# Stepwise changes to a minibinder against a ferredoxin-type domain

The target was the 2Fe-2S ferredoxin-type domain of the glycine betaine monooxygenase reductase subunit from Pseudomonas aeruginosa. Its site consisted mostly of loops rich in cysteine and glycine, bordered by a short acidic helix and a few strand residues.

Target sequence: HQVEFTATGKSIRVSPGETVHAAAAKLGLHIPKACGMGICGTCKVMKTAGEVEMEHNGGITDEDVAEGYILSCCSVPKGDVVIDY

Starting minibinder, 92 residues: MKHKKHKISKKRLRRYHRLARKMRNKKISRRIFERFMRFIIRLAREKGFEEYAEMLKKVNYKEFTAGGMVNQAQVAEKYFGVDGLEIVEKFQ

Each step was made on the best design so far. All structures and outcomes described here came from computational prediction, and none was measured in a laboratory.

## 1. Q74V

Binder Q74, in helix 4, hydrogen-bonded to target K44 and D64. Changing it to valine gave a poorer predicted binder, and the starting design was retained. V74 only grazed target T61 and D64, probably because a short nonpolar side chain could not bridge the two charged groups as an amide could.

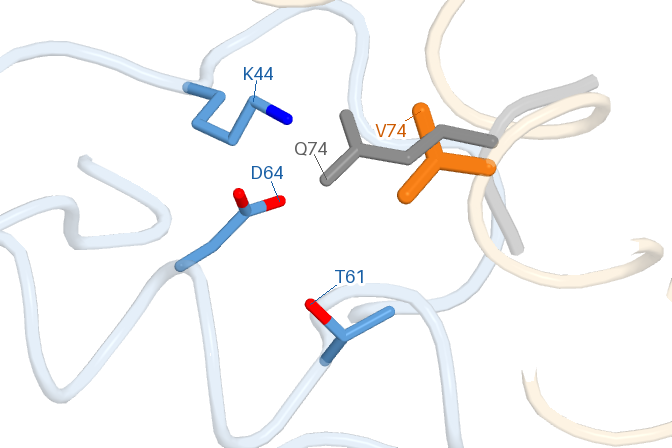
Binder change Q74V, with the old side chain in gray, the new one in orange and target K44, T61 and D64 in blue. Here and below, any dashes link polar atoms that lie close in one sampled model; only those that persist from model to model count as bonds in the text.

## 2. V59A

Binder V59, a loop residue resting against target C40, was shortened to alanine. The result was a better predicted binder and was carried forward. A59 lay at the fringe of target C35, M37 and I39, while binder Y61 gained contact with target C35 and C40. The backbone hydrogen bond to target A34 passed from binder N60 to K62, suggesting that the smaller side chain let the loop settle differently.

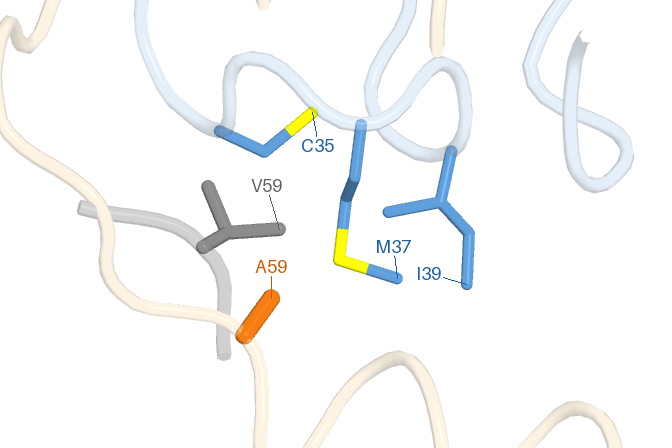
V59A near target C35, M37 and I39, with the old binder laid onto the new pose.

## 3. Y52N+L56I+Y61H

In binder helix 3, Y52 touched target I39 and G58, and L56 touched target I39; binder loop residue Y61 met target C35 and C40. The triple change was a poorer predicted binder and was dropped. I56 still reached target I39, but N52 and H61 made only glancing contacts. Lost tyrosine packing was a plausible cause, although the changes were not separated.

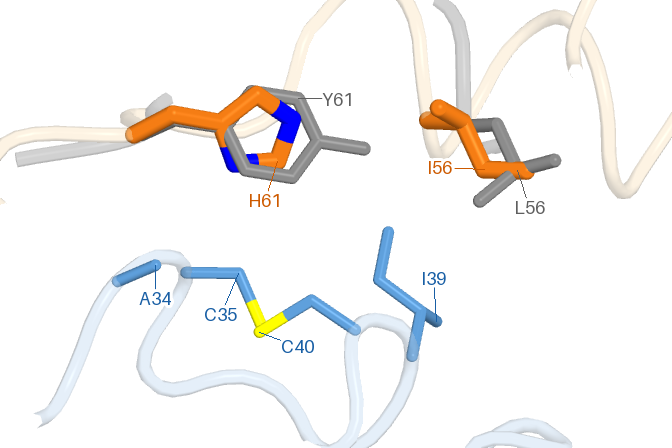
Y61H and L56I with target A34, C35, I39 and C40.

## 4. E63H

Binder loop residue E63 lay against target P32 and hydrogen-bonded to target H30 and the K33 backbone. Histidine here made a poorer predicted binder and was not kept. H63 formed neither bond, and binder Y61 lost its packing on the target cysteines. The ring may have taken up room in the loop without supplying useful interactions.

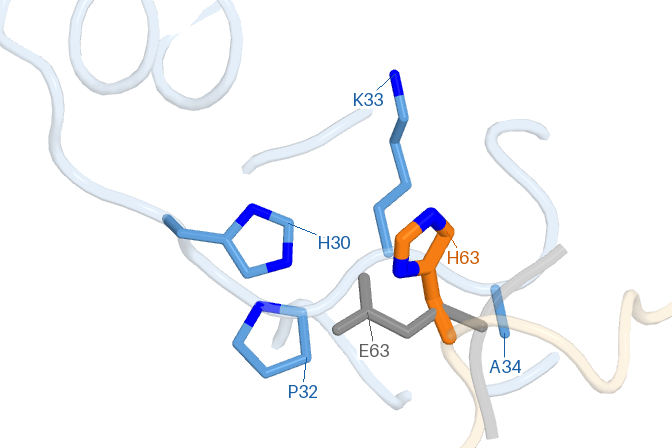
Binder E63H beside target H30, P32, K33 and A34.

## 5. N60D

Binder N60, in the same loop, only brushed target A34 and C35. With aspartate, predicted binding was essentially unchanged, so asparagine stayed. D60 made the same faint contacts, consistent with a side chain that contributed little.

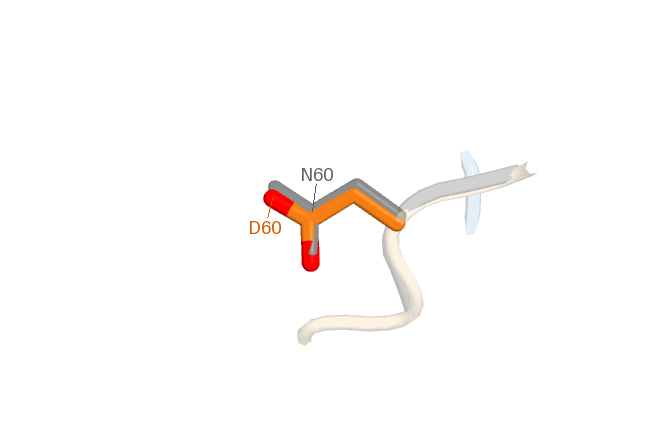
Binder N60D, with no target residue near enough to be drawn.

## 6. K58R

Binder K58, in helix 3, had no persistent contact with the target. The arginine variant was a comparable predicted binder and was not adopted. R58 also found no lasting partner, so exchanging one positive residue for another presumably mattered little.

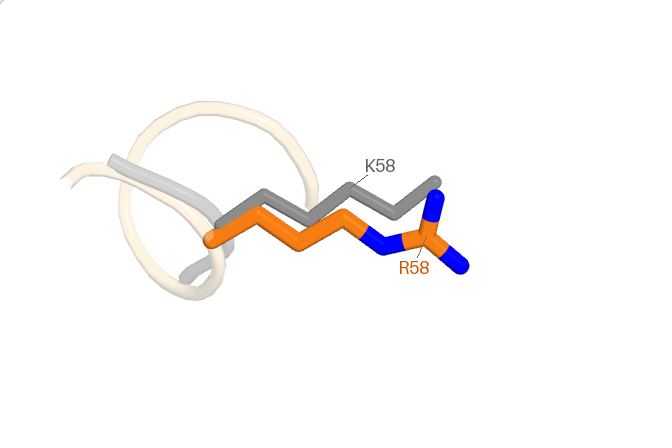
Binder K58R, with no target residue within drawing range.

## 7. V75L

Binder V75, in helix 4, sat against target G59. Leucine made neither a better nor a poorer predicted binder, and valine remained. L75 reached target I60 as well, and binder Y79 gained a hydrogen bond to the target G58 backbone. Losses elsewhere, including the salt bridge from binder K5 to target D62, may have offset these gains.

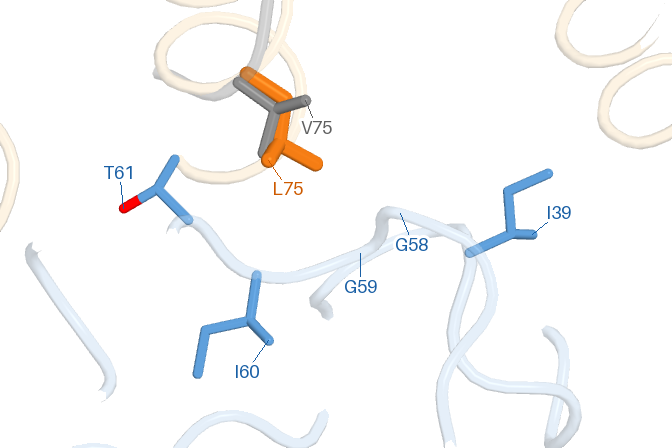
V75L with target I39, G58, G59, I60 and T61.

## 8. E63G+V75L

Binder E63 contacted target H30, P32 and K33, while binder V75 touched target G59. Changing both produced a better predicted binder, which became the best design so far. G63 made little contact, but L75 covered target G58, G59 and I60. Binder N60 gained a backbone hydrogen bond with target C35, and binder M55 and F64 met target M37 and A34, respectively.

Since V75L alone had been neutral, glycine appeared to matter, either by itself or together with leucine. Both glycine and histidine removed the glutamate's hydrogen bonds, but glycine's small size and flexibility may have let the loop find a compensating fit.

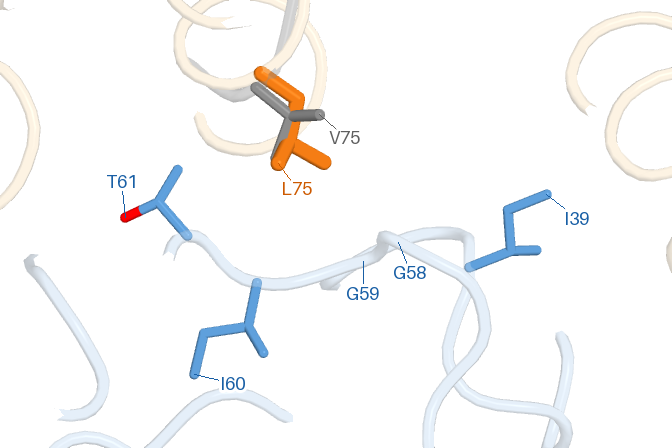
The V75L change among target I39, G58, G59, I60 and T61.

## 9. H17R

Binder H17, in helix 1, hydrogen-bonded to target D64 and leaned on both that residue and target Y69. Arginine left predicted binding about level and was not retained. R17 formed a salt bridge with target D64 and lay along target E67 and Y69, apparently trading one adequate set of contacts for another.

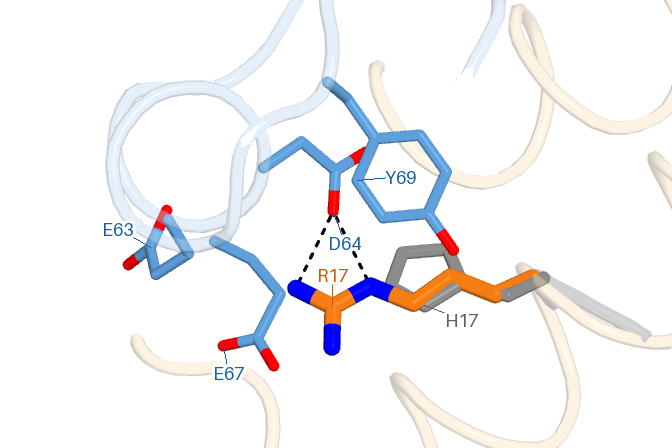
H17R with target E63, D64, E67 and Y69.

## 10. H17K+T65Y

Binder H17 engaged target D64 and Y69, and binder loop residue T65 touched target P32. This pair of changes yielded a far poorer predicted binder and was discarded. K17 paired with target E67 in place of the histidine's partners, and Y65 contacted target P32 and T42. Binder N60 lost its backbone bond to target C35, and binder F64 lost contact with target A34 and C40. A bulky tyrosine displacing the loop, the missing hold on target D64, or both could have been responsible.

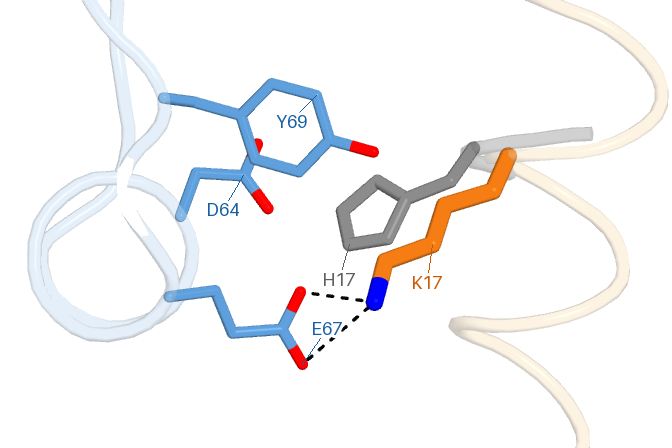
H17K with target D64, E67 and Y69.

## 11. H17R+A20Y+N25Y

In binder helix 1, H17 contacted target D64 and Y69, whereas A20 had no stable partner; binder N25, in the following loop, touched target P32. Together the changes gave a better predicted binder, and all three were carried forward.

R17 made a salt bridge with target D64, hydrogen-bonded to the target E63 backbone and rested on target E67 and Y69. Y20 lay against target K44 and hydrogen-bonded to the backbone of target G41, T42 and K44. Y25 packed against target P32 and Y85, with a hydrogen bond to the latter. Because H17R alone had been neutral, one or both tyrosines probably contributed, each offering a ring for packing and a hydroxyl for bonding.

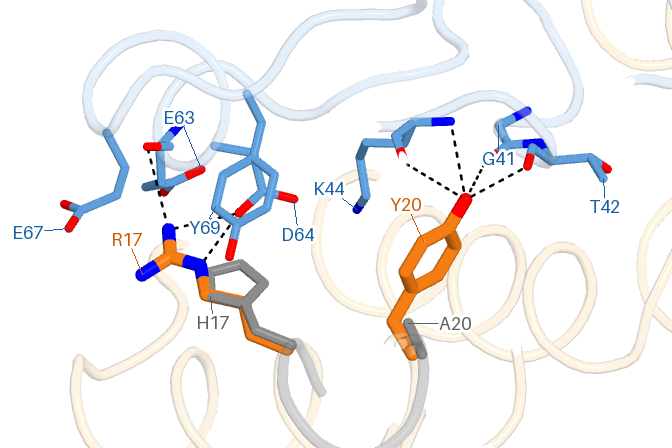
H17R and A20Y with target G41, T42, K44, E63, D64, E67 and Y69.

## 12. K5R+Q74E

Binder loop residue K5 formed a salt bridge with target D62, while binder Q74 touched target T61 and hydrogen-bonded to target D64. The variant was a poorer predicted binder and was set aside. R5 preserved its salt bridge. E74 gained a salt bridge with target K44 and a hydrogen bond to target T61, but placed negative charge beside target D64. That repulsion may have outweighed the new bonds, though Q74E was not tested alone.

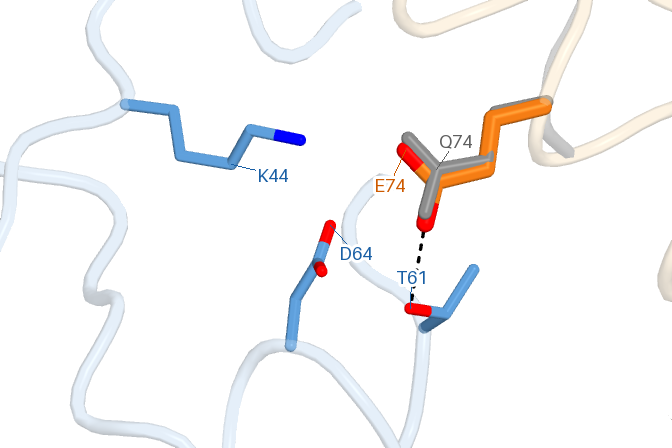
Q74E with target K44, T61 and D64.

## 13. K58R+Q74E+L75V

Binder K58 lacked a steady partner, Q74 engaged target T61 and D64, and L75 spanned target G58 to I60. A poorer predicted binder resulted, and none of the changes was kept. R58 remained unengaged, E74 again sat near the like charge of target D64, and V75 scarcely reached the target loop. Repulsion and reduced packing were both plausible causes.

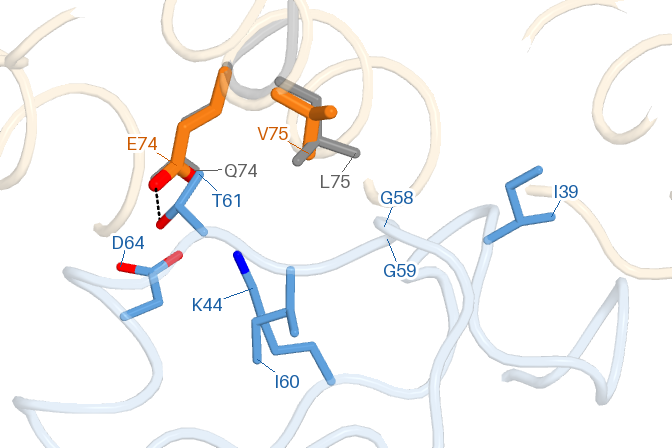
Q74E and L75V with target I39, K44, G58, G59, I60, T61 and D64.

## 14. A59V+N60D

Binder A59 skimmed target C35, M37 and I39, and binder N60 shared a backbone hydrogen bond with target C35. Changing both made a poorer predicted binder, leaving the best design so far in place. V59 contacted target C40 while binder F64 lost that contact, and the D60 backbone bonded to target A34 instead. Given steps 2 and 5, valine shifting the loop seemed the likelier cause.

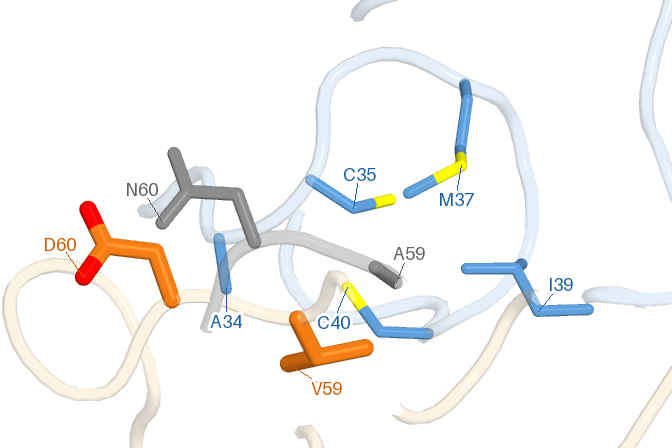
A59V and N60D with target A34, C35, M37, I39 and C40.

## 15. Y20W+Y25N+K62E

Binder Y20 bonded to the backbone of target G41, T42 and K44, binder Y25 engaged target P32 and Y85, and binder loop residue K62 grazed target K33 and A34. The combination was a poorer predicted binder and was rejected. W20 lay against target K44 and Y69 without the backbone bonds, N25 kept only marginal contact, and E62 had no lasting partner. Losing the tyrosines' interactions probably mattered, although the charge reversal could also have contributed.

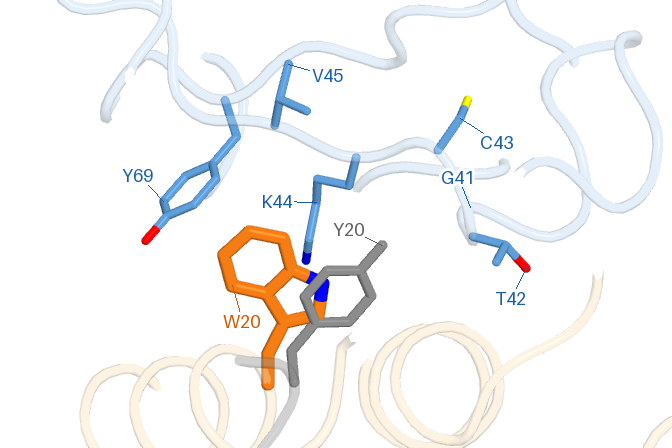
Y20W with target G41, T42, C43, K44, V45 and Y69.

## 16. A59V+N60D+M69I

Binder A59 lightly touched target C35, M37 and I39, and the binder N60 backbone bonded to target C35; binder M69, in helix 4, made no consistent target contact. This design was a far poorer predicted binder and was not kept. V59 and D60 behaved as in step 14, and I69 stayed out of steady contact. The larger decline implicated M69I in this combination, but its contacts offered no explanation. A beta-branched residue may have disturbed the binder's own helix or packing.

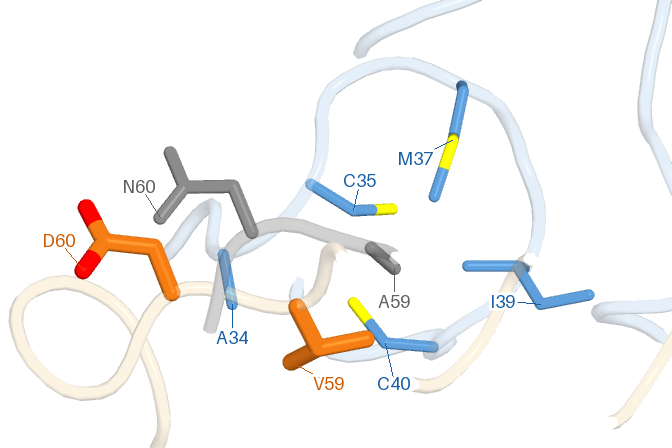
The A59V and N60D changes beside target A34, C35, M37, I39 and C40.

## 17. A59V

Binder A59, at the edge of target C35, M37 and I39, was changed on its own. Valine gave a poorer predicted binder, so alanine stayed. V59 pressed against target A34 and C40, the backbone bond of binder N60 moved from target C35 to A34, and binder F64 lost contact with target C40. In agreement with step 2, extra bulk here seemed to gain direct contact at the expense of the surrounding loop.

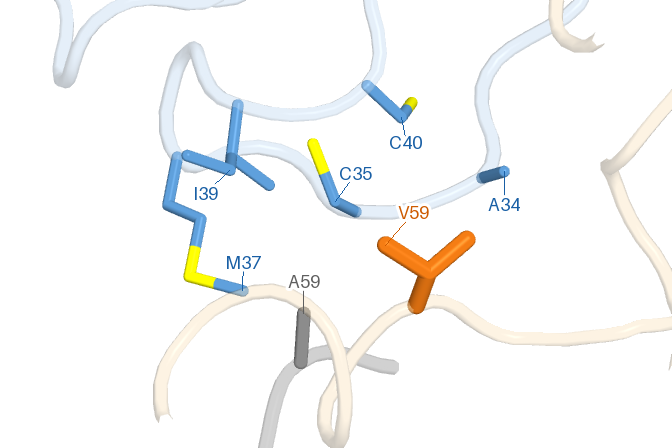
A59V with target A34, C35, M37, I39 and C40.

## The resulting design and what the predictions favored

The best design overall came from step 11 and carried H17R+A20Y+N25Y+V59A+E63G+V75L. It was a far better predicted binder than the starting design, and its interface was modelled with confidence.

Final sequence: MKHKKHKISKKRLRRYRRLYRKMRYKKISRRIFERFMRFIIRLAREKGFEEYAEMLKKANYKGFTAGGMVNQAQLAEKYFGVDGLEIVEKFQ

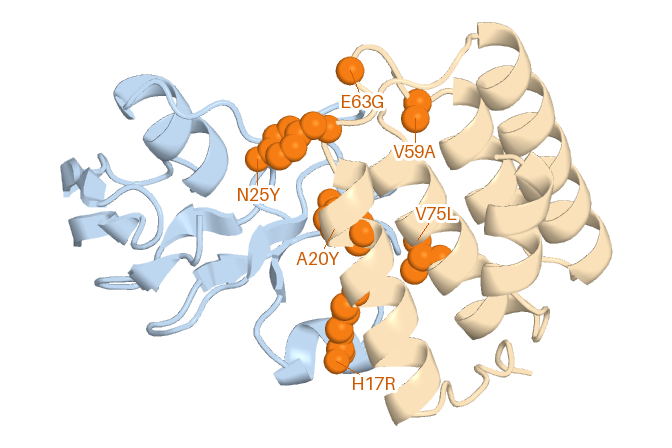
The whole final complex, with the target in pale blue, the binder in pale orange and side chains that differ from the start as orange spheres.

The predictions favored a binder that engaged the exposed backbone of the target's loops and packed closely around them. Tyrosines at binder positions 20 and 25, introduced together, reached the backbone of target G41, T42 and K44 and the patch formed by target P32 and Y85. At binder position 17, histidine and arginine both suited target D64 and Y69.

In binder helix 4, the preferred design had a neutral, polar glutamine at 74 beside target D64 and a leucine at 75 across target G58 to I60. Binder N71 and Q72 supplied further bonds to the target backbone, and binder K78 paired with target E63, although these three were never varied. Binder Y52, M55 and L56 provided a hydrophobic surface for target I39.

In the binder loop facing the target cysteines, the predictions favored small residues, alanine at 59 and glycine at 63, the latter tested only alongside L75. They disfavored valine at binder positions 59 and 74 and histidine at 63. With less certainty about individual causes, they also disfavored combinations that put negative charge beside target D64, removed interface tyrosines, or included M69I or H17K+T65Y.